Substitutions in a nanobody directed at a Bradyrhizobium carrier domain-containing protein

The target, a carrier domain-containing protein from Bradyrhizobium: MPPNTGQTLALVYGCLDEINDLRPPEEAIEKRPDVLLVGEGGSLDSLALTMLILNLERQASKMSGKEISLLDGRELEDNLARFATPAALAELVDEAVGA

The starting nanobody (both chains are numbered sequentially): QVQLVESGGGLAKPGGSLRLSCVATGTTDRLILPGWYRQAPGKDRELVAEINILGLKNYADSVKGRFTISRDDAKNAVYLQMSDLKSEDTAVYYCNIIFVRKTPDSIDPYSYWGQGTRVTVSS

Predicted complex (target, then binder):
Amino acid sequence: MPPNTGQTLALVYGCLDEINDLRPPEEAIEKRPDVLLVGEGGSLDSLALTMLILNLERQASKMSGKEISLLDGRELEDNLARFATPAALAELVDEAVGA
Amino acid sequence: QVQLVESGGGLAKPGGSLRLSCVATGTTDRLILPGWYRQAPGKDRELVAEINILGLKNYADSVKGRFTISRDDAKNAVYLQMSDLKSEDTAVYYCNIIFVRKTPDSIDPYSYWGQGTRVTVSS
């Protein structure tokens, strides 16, 4: 069965915890569904965002038993919002697992 | 072994254009963060432009609107189109690419630098 959004959001928060372990506490990313991760005001630089996405792919692949790709067929201009927040990422993961 | 081959540098006049190219060989690993850096004499190396795996582009303030980074993953290549060149753009330009080796157990980033290509903008 595909994970529901609550389970998938927890997966995203787990990946954020890994990033936060490498940051000073005052720079820690708040674990909220709507915190901005990318774009102006976002808390992740390009490398950190990329590593988050790749780590989500790895974890989702382990959980689902499928090869999960979050980047295939996606063009930035049509999809930036899909990566902007933990809630958006959770929906993206649910969609990829369900496919 | 991985090699980054830069080309396209040279002499330009103010207001002119150059296109830098960087091609990676020796790996099938995915390019996750190609970028261009530059170092002018007596200055620290600085980021000029980078483009991540989503296609998000980041530019130094001094080049916004004048330079464009792009990538061609089928060719393992990254490009820097430089327009409206100014004397302060004079520097050695370096390609840096972060790759990832992905296994079921880990995601292992690593990087390489090119040897640099010189850009001289003189009036």
């Amino acid at each position: 069965m595909p994970p529901n959004t609550g389970q998938t959001l927890a997966l995203v928060y787990g990946c954020l915890d890994e990033i936060n372990d490498l940051r000073p506490p005052e720079e820690a990313i708040e674990k909220r569904p709507d915190v901005l991760l990318v774009g102006e005001g976002g808390s992740l630089d390009s490398l950190a965002l990329t590593m988050l996405i790749l780590n989500l792919e790895r974890q989702a692949s382990k959980m689902s038993g499928k090869e999960i790709s979050l980047l295939d067929g996606r063009e930035l201009e049509d999809n930036l919002a899909r990566f902007a927040t933990p809630a958006a990422l959770a929906e993206l993961v649910d969609e990829a697992v369900g496919a | 072994q991985v090699q980054l081959v830069e080309s396209g540098g040279g002499l330009a006049k103010p207001g002119g254009s150059l296109r830098l190219s960087c091609v990676a060989t020796g790996t099938t690993d995915r390019l996750i963060l190609p970028g261009w850096y530059r170092q002018a004499p007596g200055k620290d190396r600085e980021l000029v432009a980078e483009i991540n795996i989503l296609g998000l582009k980041n530019y130094a303030d001094s080049v916004k609107g004048r330079f464009t980074i792009s990538r061609d993953d089928a060719k393992n290549a990254v490009y820097l189109q430089m327009s409206d060149l100014k004397s302060e753009d004079t520097a050695v330009y370096y390609c840096n690419i972060i790759f990832v080796r992905k296994t079921p157990d880990s995601i292992d980033p690593y990087s390489y630098w090119g040897q640099g290509t010189r850009v001289t903008v003189s009036s």

All structures and binding effects described here are computed rather than measured.

With p.Glu50Met/p.Val100Trp, predicted affinity declines from the starting design. Originally, binder Glu50 in CDR2 grazes target Ser46, and Val100 in CDR3 rests against target Leu54. This candidate cannot be placed reliably on the target, so its contacts offer no explanation.

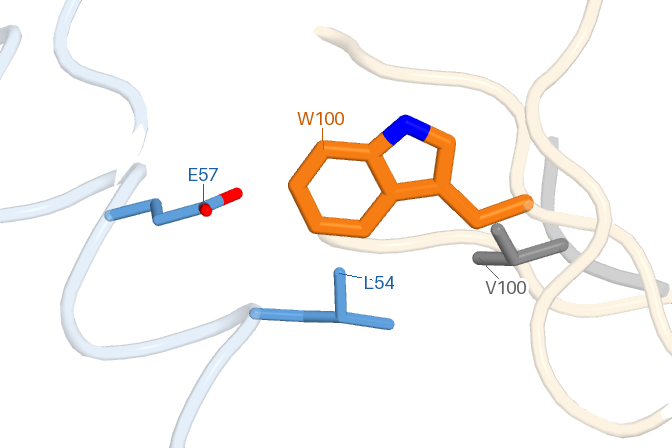
The p.Val100Trp site beside target Leu54 and Glu57, with the old side chain gray, the new one orange and target residues blue. In every panel, a dashed line is a polar contact in that particular model; the description keeps to bonds found in a majority of the models.

In the presence of p.Leu56Ile/p.Ile107Trp, modelled binding appears unaffected. Binder residue 56 in CDR2 still meets target Leu80. In CDR3, Trp107 keeps the isoleucine's contacts with target Met51 and Leu54 but loses Asn55 and Arg58, and the salt bridge from binder Lys102 to target Glu57 disappears. These polar partners may contribute little.

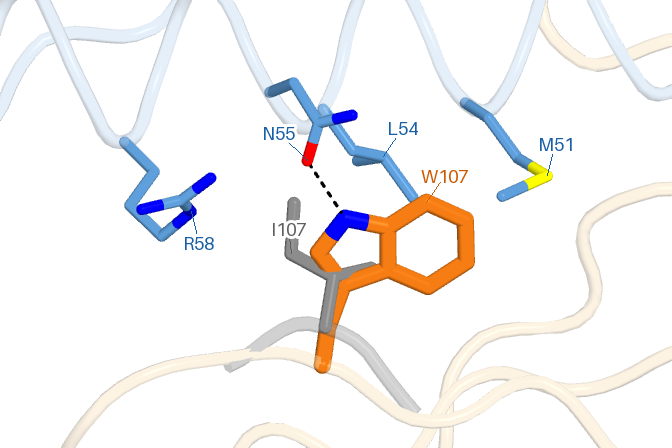
The p.Ile107Trp site with target Met51, Leu54, Asn55 and Arg58.

The candidate p.Leu56Val/p.Asp105Arg is predicted to be equivalent to the starting design, which is retained. The shorter Val56 still reaches target Leu80. Binder residue 105 in CDR3 only brushes target Arg58 with either charge, which may explain why the reversal is tolerated.

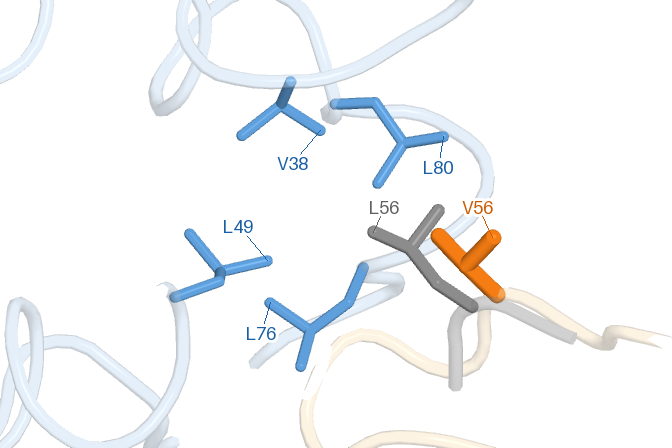
The p.Leu56Val site with target Val38, Leu49, Leu76 and Leu80.

Predicted affinity falls with p.Ile53Arg/p.Asp105Pro, and no dependable binding geometry emerges. Binder Ile53 in CDR2 had lain against target Thr50 and Leu71, a largely nonpolar surface likely to suit a charge poorly. Proline at the peripheral position 105 could also distort CDR3.

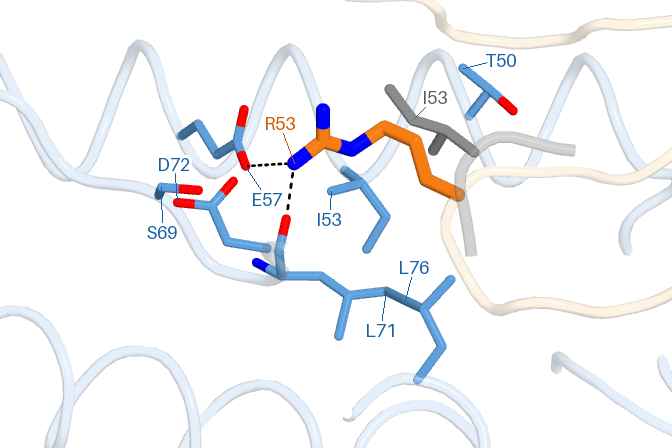
The p.Ile53Arg site with target residues including Thr50, Ile53, Glu57 and Leu71.

With p.Ile107Val/p.Pro109Leu, modelled binding appears enhanced, and this becomes the best design so far. Val107 keeps target Leu54 and Arg58 while releasing Met51 and Asn55, and Leu109 takes over the proline's contact with target Met51. Binder Ile53 also gains target Leu49 and Ile53, suggesting that the pair lets CDR2 settle more closely against the helical surface.

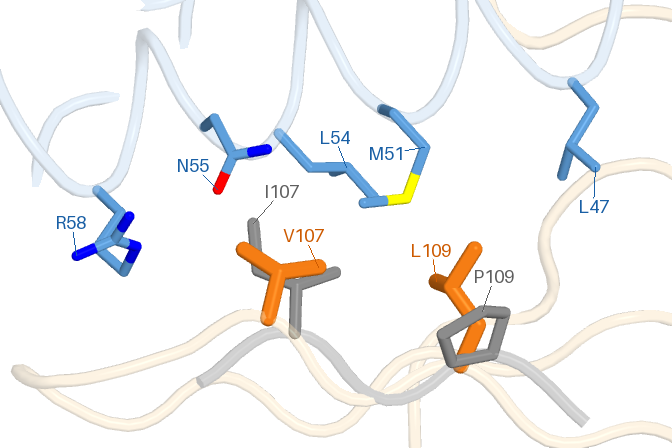
The p.Ile107Val/p.Pro109Leu sites with target Leu47, Met51, Leu54, Asn55 and Arg58.

The candidate p.Ile32Val/p.Tyr110Phe is predicted to be stronger than the best design so far and replaces it. Binder residue 32 in CDR1 stays against target Thr50, neither aromatic residue at 110 touches the target consistently, and binder Asn52 loses target Ser46. The contacts do not explain the gain.

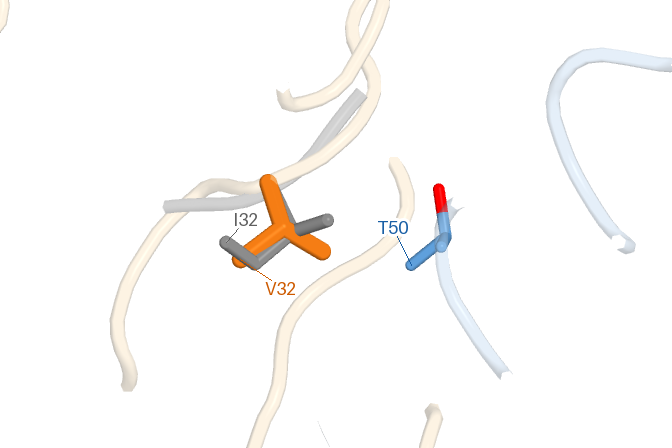
The p.Ile32Val site with target Thr50.

Predicted affinity drops sharply with p.Ile53Tyr/p.Val107Trp. Binder Ile53 had engaged target Leu49, Thr50, Ile53, Leu54 and Leu71, whereas tyrosine retains only Thr50 and Ile53. Trp107 keeps target Leu54 and exchanges Arg58 for Asn55. Since an earlier candidate tolerates Trp107, poor fit of the tyrosine ring is the likelier cause.

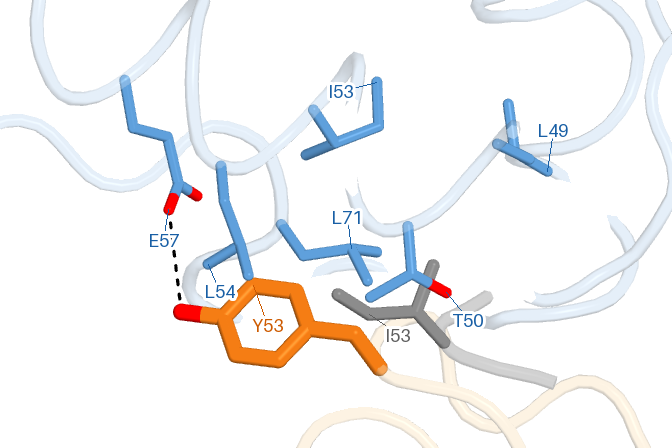
The p.Ile53Tyr site with target Leu49, Thr50, Ile53, Leu54, Glu57 and Leu71.

In the presence of p.Glu50Asp/p.Ser106Glu, modelled binding appears greatly diminished. In the best design so far, binder Glu50 hydrogen-bonds to target Ser46. Aspartate, one carbon shorter, loses that bond, while residue 106 remains marginal to target Arg58. Binder Ile53 also loses target Leu49 and Ile53, and a new salt bridge from binder Arg30 to target Glu57 apparently cannot compensate.

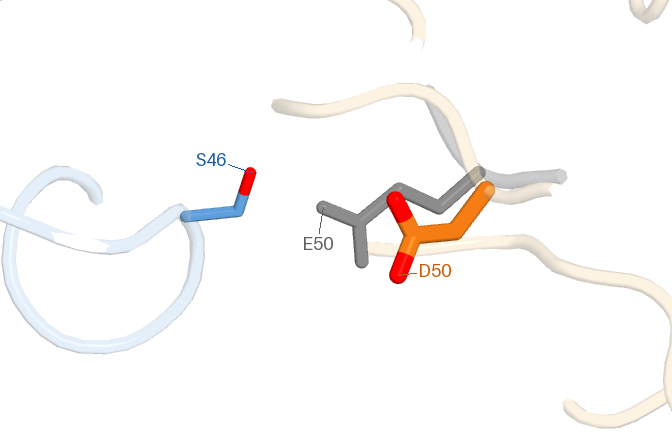
The p.Glu50Asp site with target Ser46.

The candidate p.Leu54Ile/p.Asp108Asn is predicted to bind more strongly and becomes the best design so far. Binder Ile54 in CDR2 preserves the leucine's packing with target Leu49 and Phe83, and adds both packing and a backbone hydrogen bond with target Asn79. Residue 108 has no persistent contact before or after, so the gain plausibly arises at 54, although removing a charge may contribute.

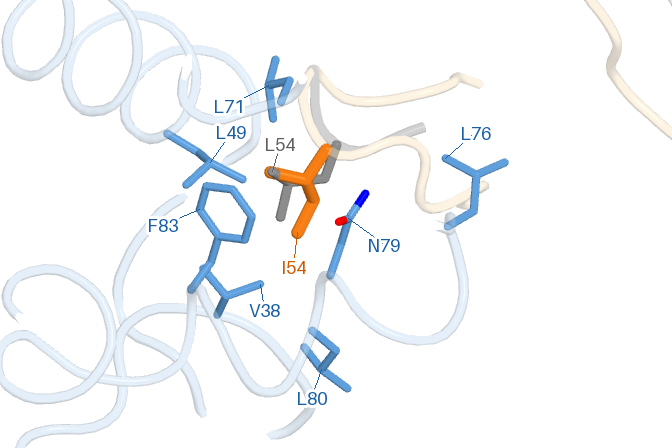
The p.Leu54Ile site with target residues including Leu49, Asn79 and Phe83.

Predicted affinity declines steeply with p.Ile54Val/p.Thr103Ile. Val54 still meets target Leu49 and Phe83 but loses both interactions with Asn79, and neighboring binder Ile53 loses target Leu49, Ile53 and Leu54. Residue 103 gives up only a glancing contact with target Arg58. Valine may be too small to hold CDR2 in place.

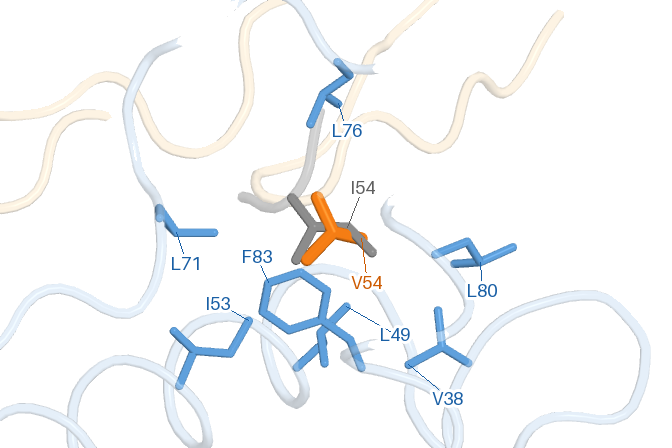
The p.Ile54Val site with target residues including Leu49, Ile53 and Phe83.

With p.Pro104Leu/p.Asp105Glu, modelled binding appears unchanged, and neither substitution is kept. Where the proline only skimmed target Arg58 and Lys62, Leu104 forms a backbone hydrogen bond to Arg58 and lies against Ser61 and Lys62. Glu105 stays peripheral, and binder Val107 loses target Arg58. Extra contact at this polar edge seems to bring no net benefit.

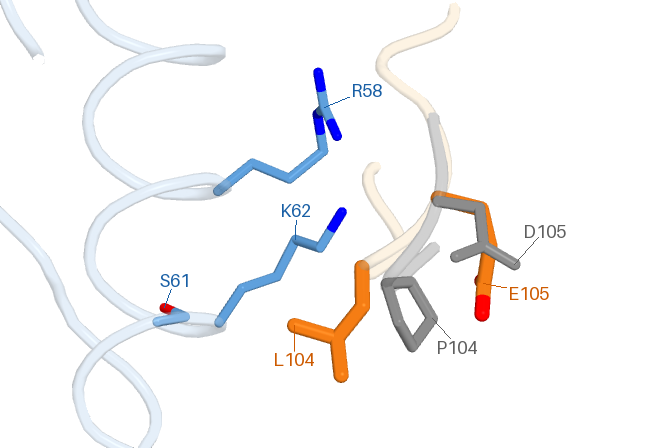
The p.Pro104Leu/p.Asp105Glu sites with target Arg58, Ser61 and Lys62.

The candidate p.Ile54Leu/p.Val107Pro is predicted to be weaker than the best design so far. The restored leucine touches target Val38, Leu49, Ile53 and Phe83 but forfeits Asn79 and its hydrogen bond. Pro107 keeps target Leu54 while losing the valine's contacts with Met51 and Arg58. Either loss could account for the decline.

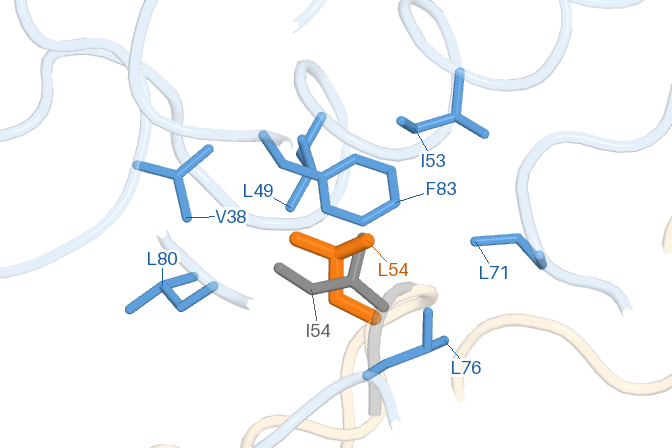
The p.Ile54Leu site with target residues including Val38, Leu49, Ile53 and Phe83.

Predicted affinity falls markedly with p.Ile53Asn/p.Leu109Val, and the nanobody has no well-defined position on the target. Asparagine puts a polar amide where isoleucine covered a hydrophobic patch, and valine shortens a side chain that had reached target Thr50 and Met51. Both changes plausibly weaken nonpolar packing.

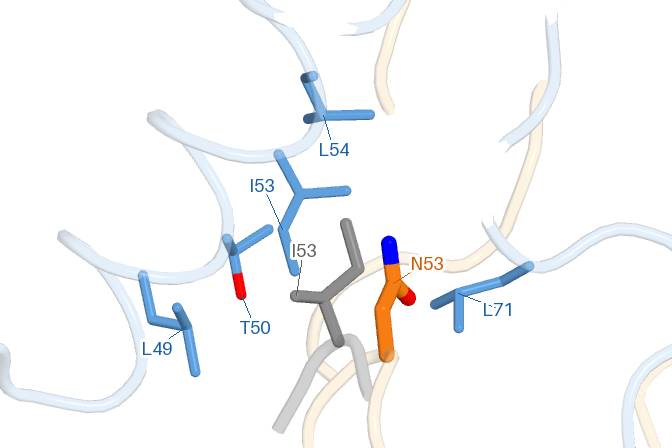
The p.Ile53Asn site with target Leu49, Thr50, Ile53, Leu54 and Leu71.

In the presence of p.Lys57Thr/p.Pro104Leu, modelled binding appears much reduced. Binder residue 57 makes no lasting contact in either form, and Leu104, like the proline, only grazes target Arg58 and Lys62. Yet binder Glu50 loses its bond to target Ser46, and binder Ile53 loses target Leu49 and Ile53. Because Leu104 is tolerated earlier, an indirect effect of Thr57 on CDR2 is a reasonable suspicion.

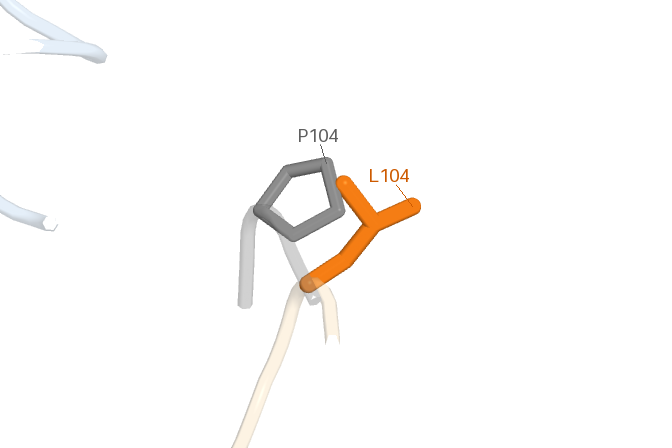
The p.Pro104Leu site, with no target residue near enough to be drawn.

The candidate p.Asp105Glu/p.Ser106Thr is predicted to match the best design so far, which stands. Both binder positions lightly touch target Arg58 before and after, and residue 105 loses a faint contact with target Lys62. Conservative changes at this margin seem to matter little.

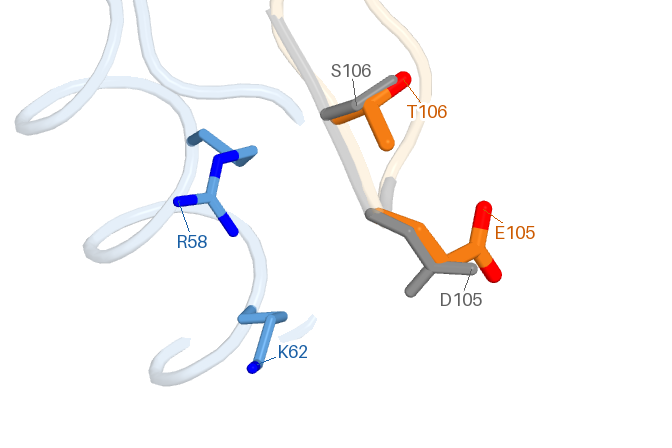
The p.Asp105Glu/p.Ser106Thr sites with target Arg58 and Lys62.

Predicted affinity holds steady with p.Gly55Ala/p.Ser106Ala, and the pair is not adopted. The added methyl at binder position 55 turns a slight touch on target Leu76 into packing, while Ala106 stays at the fringe of target Arg58. Tolerance of both threonine and alanine at 106 suggests that Asp50 drove the earlier loss, though a glutamate at 106 may behave differently.

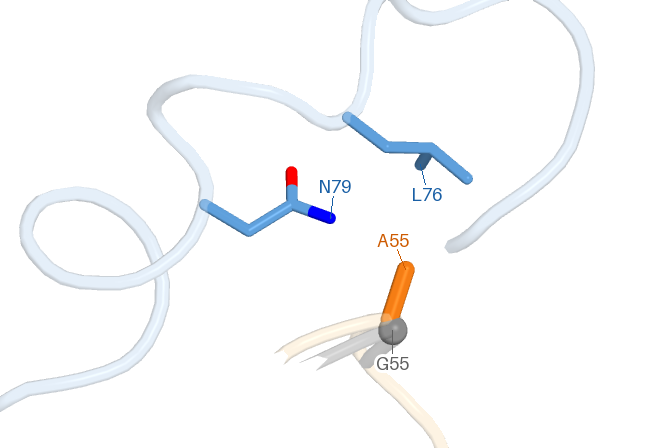
The p.Gly55Ala site with target Leu76 and Asn79.

With p.Arg30Tyr/p.Ile54Phe, modelled binding appears severely diminished. In CDR1, Tyr30 rests on target Leu71, which the arginine only brushed. Phe54 keeps target Leu49 and Phe83 and reaches Leu76 and Leu80, but loses Asn79. The bond from binder Glu50 to target Ser46 also breaks, suggesting that the added bulk displaces CDR2.

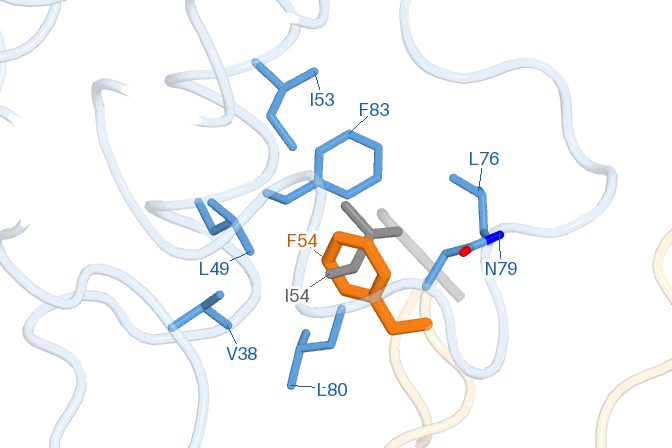
The p.Ile54Phe site with target residues including Leu49, Leu76, Asn79, Leu80 and Phe83.

The candidate p.Val100Ala/p.Lys102Thr is predicted to be stronger than the best design so far and is kept. Ala100 largely withdraws from target Leu54. Thr102 gives up the lysine's salt bridge to target Glu57 and packs against Arg58, which binder Val107 releases. Removing a positive charge near that arginine may help, but the contacts do not clearly explain the gain.

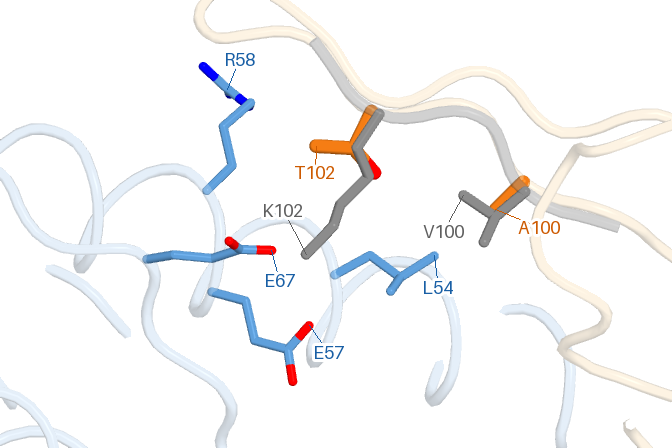
The p.Val100Ala/p.Lys102Thr sites with target Leu54, Glu57, Arg58 and Glu67.

This candidate is the best overall, with a confidently modelled interface and predicted binding far stronger than at the start. It carries p.Ile32Val/p.Leu54Ile/p.Val100Ala/p.Lys102Thr/p.Ile107Val/p.Asp108Asn/p.Pro109Leu/p.Tyr110Phe.

Its sequence is: QVQLVESGGGLAKPGGSLRLSCVATGTTDRLVLPGWYRQAPGKDRELVAEINIIGLKNYADSVKGRFTISRDDAKNAVYLQMSDLKSEDTAVYYCNIIFARTTPDSVNLFSYWGQGTRVTVSS

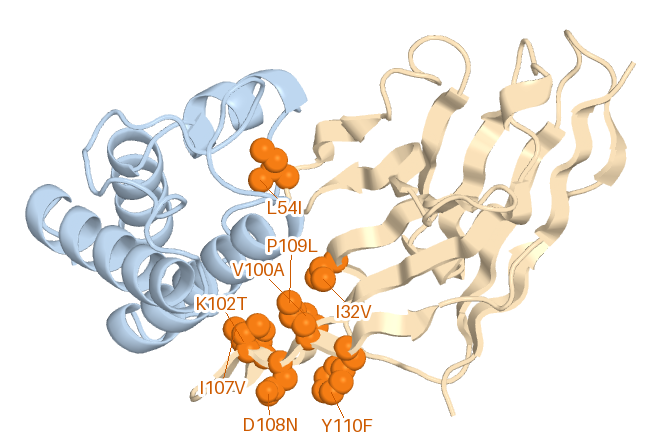
The final complex, with the target pale blue, the binder pale orange and side chains that differ from the start as orange spheres.

Because substitutions are tested in pairs, preferences at single positions remain inferences. The predictions favor medium-sized aliphatic side chains on this mostly helical, hydrophobic surface. Binder Ile53 covers target Leu49, Thr50, Ile53, Leu54 and Leu71, while binder Ile54 meets target Leu49 and Phe83 and bonds to Asn79 through the backbone. Binder Val32, Val107 and Leu109 extend the packing across target Leu47, Thr50, Met51, Leu54 and Asn55.

Among polar contacts, the predictions favor a glutamate at binder position 50, long enough to reach target Ser46. In the final design, binder Arg30 pairs with target Glu57, and Thr102 and the backbone at 104 and 105 engage target Arg58, though the side chains at 105 and 106 appear permissive. The predictions disfavor charged, polar or aromatic residues at binder position 53, replacing Ile54 with valine, leucine or phenylalanine, and shortening Glu50. They also caution against altering binder Lys57, despite its lack of steady contact with the target.